Reading an antibody interface on a heavy metal sensor kinase

A lysine stands out from a helix of the target, its charged tip next to a patch of leucines and a proline. The target is a heavy metal sensor signal transduction histidine kinase from Candidatus Woykebacteria, possibly just one domain of it. All structures and binding effects here are computed, not measured, and may be mistaken.

The target sequence: MKKLLIEWKHFDKEGETCSRCNETGVHIKQSIRELKTPLLKKGIEIQLRETKLTEDQMDKSNSLLFNGVPIEDVLNEVSVLRNTCNSCGDLTGNPCECRAVQTDNVTHDDIPKEIVKQAILSSIS

The starting antibody Fv: VH: EVQLVESGGGLVQPGGSLRLSCAASGYTDEFVGENWVRQAPGKGLEWVGMIWYIIDLTRYNQKFKDRFTISVDKSKNTLYLQMNSLRAEDTAVYYCARLDIVEFNYGLIYWGQGTLVTVSS VL: DIQMTQSPSSLSASVGDRVTITCRASKTIYDRLAWYQQKPGKAPKLLIYSASDLASGVPSRFSGSGSGTDFTLTISSLQPEDFATYYCQQSGQLRSTFGQGTKVEIK

Numbering runs sequentially along each chain, not by an antibody scheme. Binder residues are marked VH or VL, and unmarked residues are the target's. Each mutant is made from the best design so far, the incumbent, and compared with it.

Up, down or flat: predicted binding after VH asparagine 105 to proline and VL alanine 55 to glutamine? Up, and both mutations are carried forward. In CDR-H3, VH Pro105 trades a hydrogen bond to Ser125 for packing against it. VH Val102 gains contact with Ile124, while VH Tyr106 loses its grip on Ser122. VL position 55 makes no steady contact either way. Proline may steady the loop, but neither mutation is tested alone.

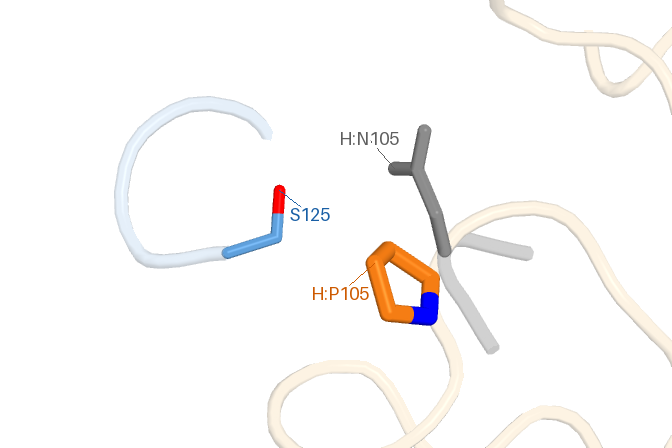
VH asparagine 105 to proline beside Ser125, with the old side chain gray, the new one orange and the target blue. In every panel, a dashed line is a polar contact in that particular model; the text follows the consensus of the predictions, so the two can differ.

What do VH phenylalanine 31 to tryptophan, isoleucine 55 to serine and tyrosine 106 to aspartate do to predicted affinity? They lower it sharply, leaving no reliable pose. VH Phe31 had packed on Pro38, Leu39, Lys42, Leu121 and Ile124, and VH Ile55 on Lys117 and Leu121, while VH Tyr106 only grazed the target. Tryptophan may crowd this largely nonpolar patch and serine may leave it uncovered, though the effects cannot be separated.

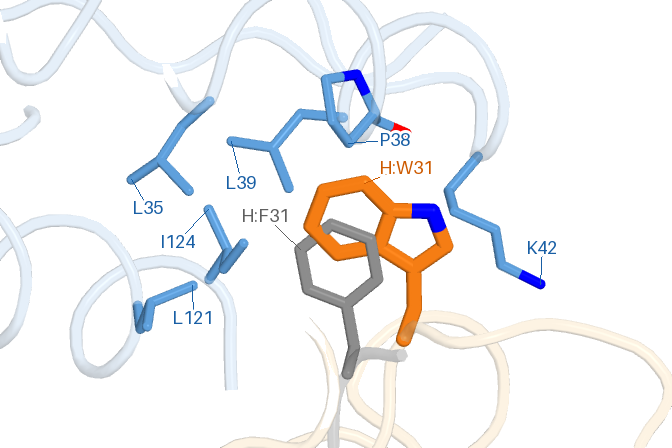
VH phenylalanine 31 to tryptophan, with Pro38, Leu39, Lys42 and Leu121.

True or false: VH tryptophan 52 to isoleucine, VH tyrosine 106 to histidine and VL leucine 94 to phenylalanine would together outperform the incumbent in predicted binding? True, and all three stay. In CDR-L3, VL Phe94 packs on Gln118 and Leu121, whereas leucine lay against Glu77 and made a backbone hydrogen bond to it. VH Ile52 only brushes Leu121, where tryptophan packed, and VH His106 grazes Ser125. The new ring may take over covering that helix, but the gain belongs to the set.

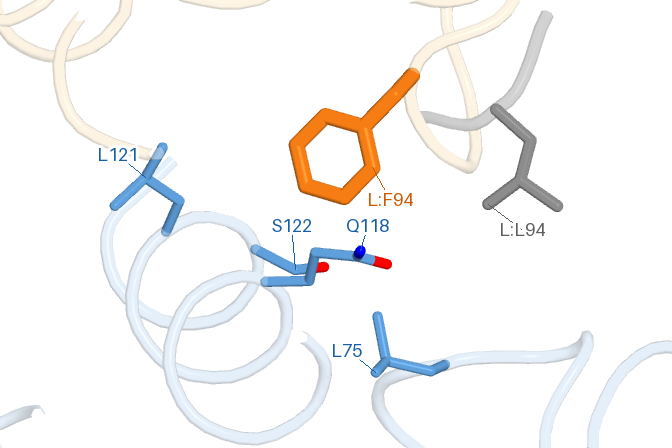
VL leucine 94 to phenylalanine, with Leu75, Gln118, Leu121 and Ser122 and the old binder laid onto the new pose.

Does VH isoleucine 54 to alanine sacrifice predicted binding strength? Yes, it does. From CDR-H2, isoleucine packs on Leu35 and Pro38, while alanine scarcely reaches Leu35. VH Phe31 picks up contact with Leu35, apparently without making up the loss. This nonpolar stretch of helix seems to want more than a methyl group.

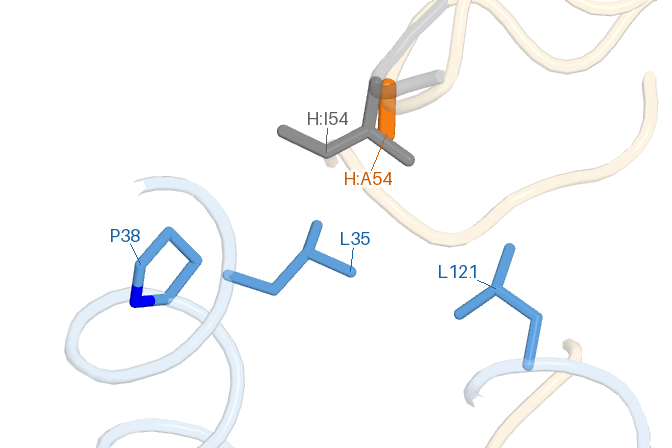
VH isoleucine 54 to alanine, with Leu35, Pro38 and Leu121.

Does VH arginine 59 to proline affect predicted binding? It doesn't appear to, so the incumbent stays. The salt bridge to Glu77 disappears, and VL Gln93 loses backbone hydrogen bonds to Val74 and Asn76. Meanwhile VH Ile54 gains Leu121, VL Thr28 bonds to Asn76 and VL Tyr30 packs on Asp73, which may balance the losses.

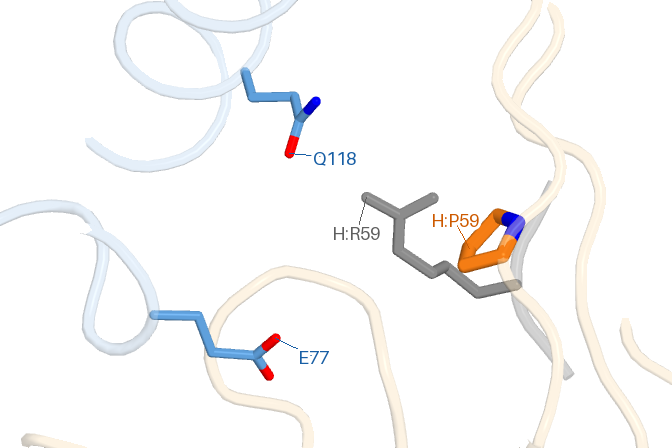
VH arginine 59 to proline, with Glu77 and Gln118.

In what direction, if any, would VH isoleucine 54 to arginine and proline 105 to glycine move predicted binding? Steeply downward, with no dependable pose. A charge replaces the side chain that covered Leu35 and Pro38, and glycine removes the ring that rested on Ser125, probably loosening CDR-H3. Either or both could be responsible.

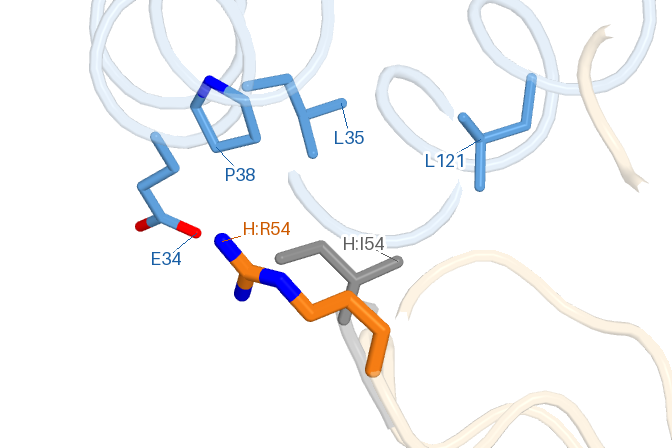
VH isoleucine 54 to arginine, with Glu34, Leu35, Pro38 and Leu121.

Is predicted binding up, down or flat after VH aspartate 29 to glycine, glutamate 30 to aspartate and phenylalanine 31 to arginine? Far down, and the complex cannot be modelled with confidence. These CDR-H1 residues had supplied, respectively, a salt bridge to Lys42, contact with Pro38 and packing across the nonpolar patch. Removing a negative charge while adding a positive one near Lys42 is plausibly costly, though no mutation is isolated.

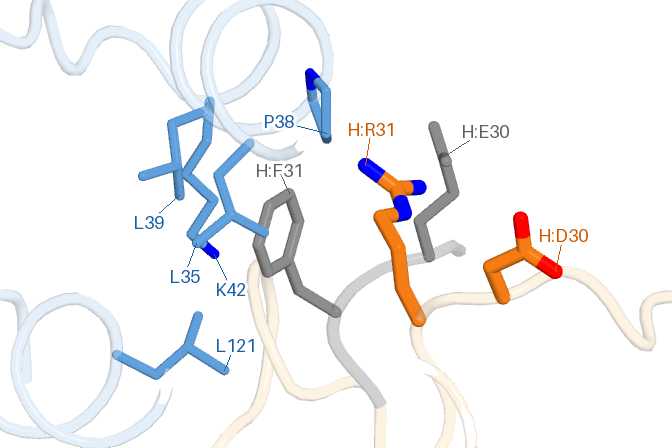
VH phenylalanine 31 to arginine and glutamate 30 to aspartate, with Pro38, Leu39, Lys42 and Leu121.

What does VH phenylalanine 31 to leucine do to predicted affinity? It raises it, and this mutant becomes the incumbent. Leucine keeps the packing on Pro38, Leu39 and Lys42 but gives up Leu121, and VH Glu30 leaves Pro38. Elsewhere VH His106 settles on Ser125 and VL Phe94 on Ser122. A smaller nonpolar side chain may let the other loops seat more closely.

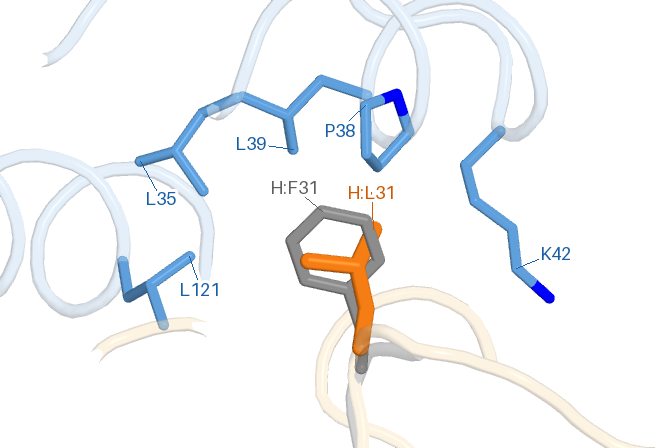
VH phenylalanine 31 to leucine, with Pro38, Leu39, Lys42 and Leu121.

True or false: the VH valine 102 to threonine mutant would beat the incumbent in predicted binding? False, it would underperform. Valine packs on Lys42 and Ile44, but threonine keeps only Lys42, and VL Phe94 slips off Ser122. The two side chains have nearly the same shape, so the likely trouble is a hydroxyl where Ile44 favors a methyl.

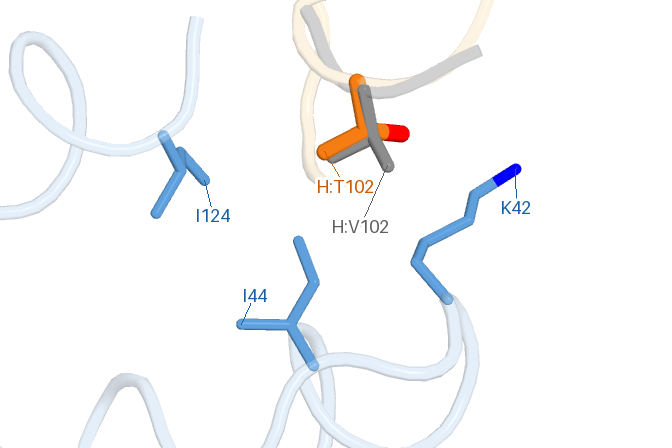
VH valine 102 to threonine, with Lys42, Ile44 and Ile124.

Does VH arginine 59 to histidine give up predicted binding strength? Yes, a great deal. Histidine only grazes Glu77 and Gln118, and the salt bridge is gone. Yet proline lost that bridge at no evident cost in an earlier incumbent. Histidine shows none of proline's compensating contacts, but the contacts don't fully explain so large a drop.

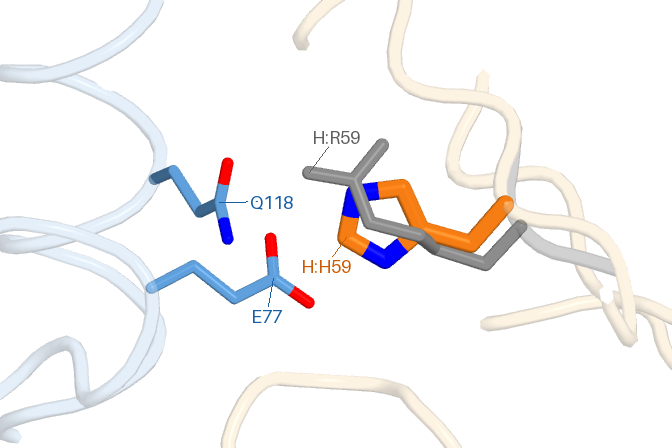
VH arginine 59 to histidine, with Glu77 and Gln118.

Does VH valine 102 to aspartate affect modelled binding? It seems to: binding weakens greatly, and no trustworthy pose emerges. Aspartate might look like a partner for Lys42, but valine also packs on Ile44, where a carboxylate would probably shed water for little return. As with threonine, polarity appears unwelcome here.

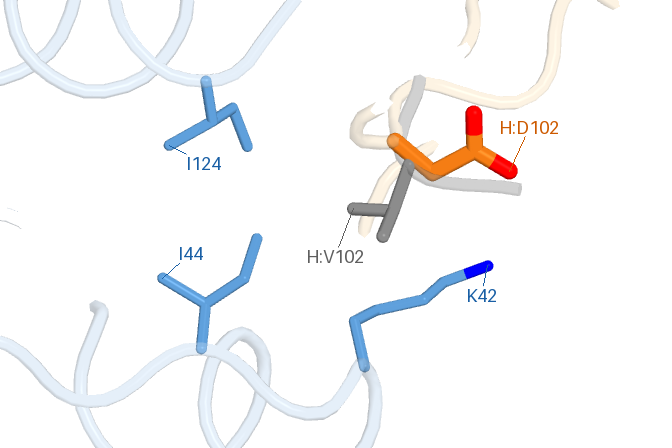
VH valine 102 to aspartate, with Lys42, Ile44 and Ile124.

Which way, if any, would VL arginine 32 to serine move predicted binding? Neither way, and the mutation is not kept. In the starting design this CDR-L1 arginine bonds to the backbone of Asp73 and Val74. In the incumbent it has no steady contact, nor does serine, so there seems little to lose.

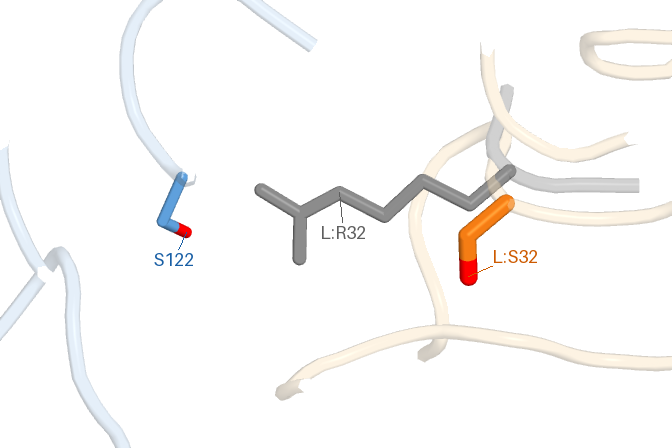
VL arginine 32 to serine, with Ser122.

Up, down or flat: expected binding after VH aspartate 29 to serine, arginine 59 to proline and proline 105 to glycine? Far down, without a credible pose. The mutant removes the side chains that formed salt bridges to Lys42 and Glu77 and packed on Ser125. Since VH Pro59 alone was tolerated earlier, suspicion falls on the other two mutations, though the combination could matter.

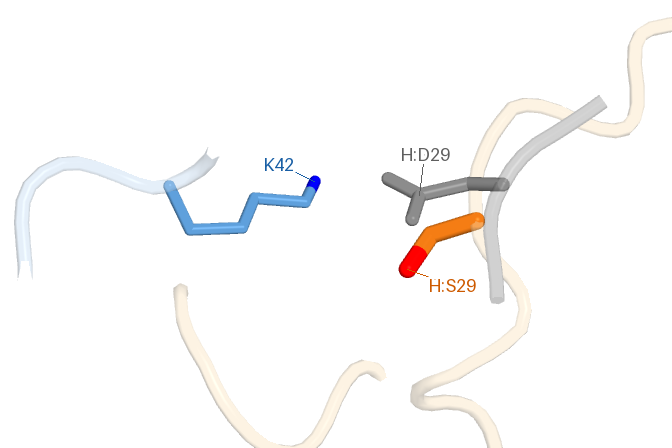
VH aspartate 29 to serine, with Lys42.

What does VH aspartate 56 to isoleucine do to predicted affinity? It lowers it greatly. Neither side chain touches the target steadily, yet neighboring VH Ile55 loses Leu35 and Gln118, and VL Phe94 loses Gln118. Aspartate often stabilizes turns, so it may hold CDR-H2 in a shape that presents its nonpolar residues.

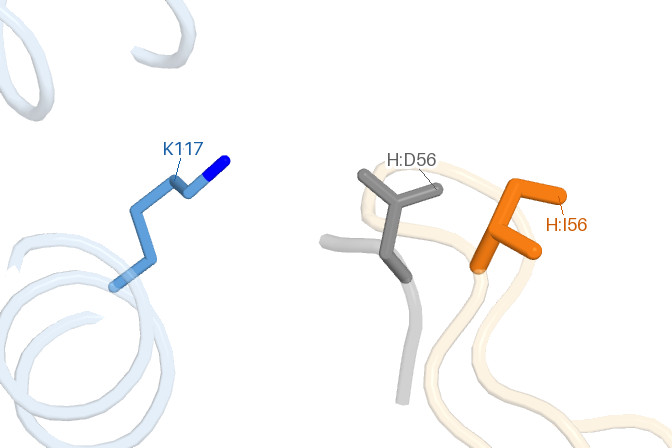
VH aspartate 56 to isoleucine, with Lys117.

True or false: VH glutamate 103 to serine with VL glutamine 93 to arginine would outdo the incumbent in predicted binding? False, it would fall far short. VL Gln93 packs on Leu75 and Asn76 and bonds to the backbone of Val74 and Asn76. Arginine keeps Asn76 but leaves Val74 and Leu75 for Glu77, and VH Arg59 loses its salt bridge there, perhaps through competition. VH Ser103 also drops glutamate's faint touch on Lys42, so the blame remains undivided.

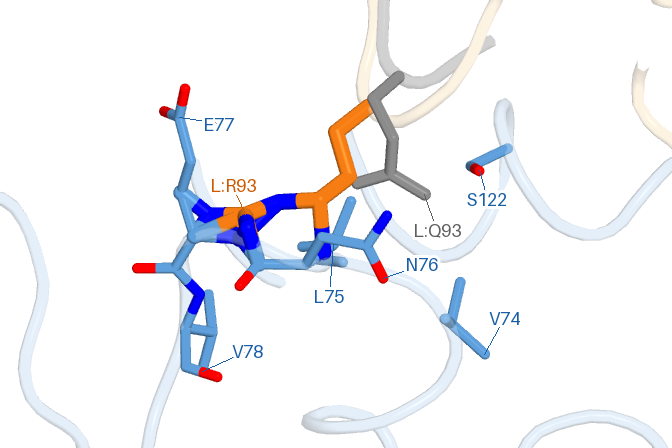
VL glutamine 93 to arginine, with Val74, Leu75, Asn76 and Glu77.

Do VH isoleucine 55 to leucine and VL glutamine 93 to phenylalanine sacrifice predicted binding strength? Yes, heavily. VH Leu55 holds Lys117, Gln118 and Leu121 but loses Leu35. VL Phe93 packs on Val74, Leu75 and Asn76, but a ring cannot replace glutamine's hydrogen bonds to their backbone. Both losses may count.

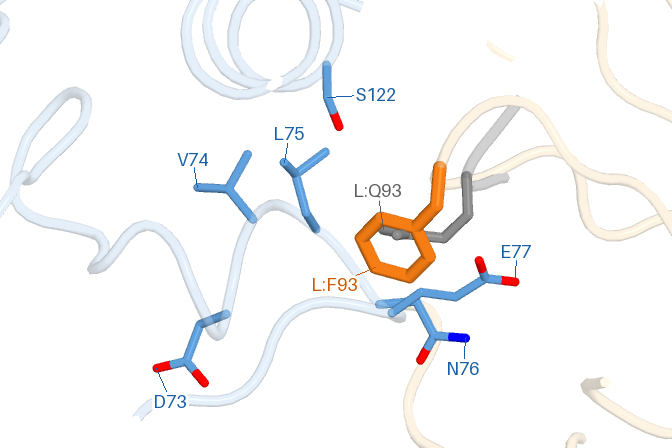
VL glutamine 93 to phenylalanine, with Val74, Leu75, Asn76 and Glu77.

The best design overall carries VH Leu31, Ile52, Pro105 and His106 with VL Gln55 and Phe94. It is predicted to bind far better than the start, with a confidently modelled interface.

Its sequence: VH: EVQLVESGGGLVQPGGSLRLSCAASGYTDELVGENWVRQAPGKGLEWVGMIIYIIDLTRYNQKFKDRFTISVDKSKNTLYLQMNSLRAEDTAVYYCARLDIVEFPHGLIYWGQGTLVTVSS VL: DIQMTQSPSSLSASVGDRVTITCRASKTIYDRLAWYQQKPGKAPKLLIYSASDLQSGVPSRFSGSGSGTDFTLTISSLQPEDFATYYCQQSGQFRSTFGQGTKVEIK

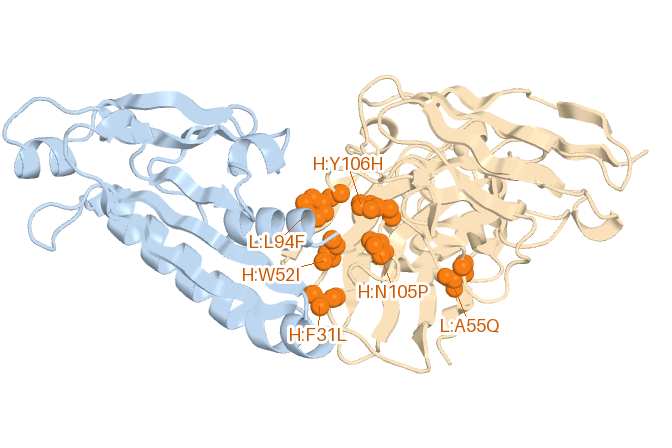
The whole final complex, with the target pale blue, the binder pale orange and side chains that differ from the start as orange spheres.

So what does this target want from a binder? The predictions chiefly favor well-fitted nonpolar side chains: leucine over phenylalanine at VH 31 against Pro38, Leu39 and Lys42, isoleucine at VH 54 against Leu35 and Pro38, and valine at VH 102 against Ile44. With less direct evidence, they favor VH Ile55 and VL Phe94 over Gln118 and Leu121, and VH Pro105 on Ser125.

Around these, the favored design pairs VH Asp29 with Lys42, VH Arg59 and VL Arg95 with Glu77, and the amide of VL Gln93 with the backbone of Val74 and Asn76. The predictions argue against polarity at VH 102, alanine at VH 54, histidine at VH 59 and isoleucine in place of VH Asp56, even though that aspartate makes no steady contact. Glycine at VH 105, tryptophan or arginine at VH 31, and replacing VH Asp29 or VL Gln93 also look risky, but are seen only alongside other mutations.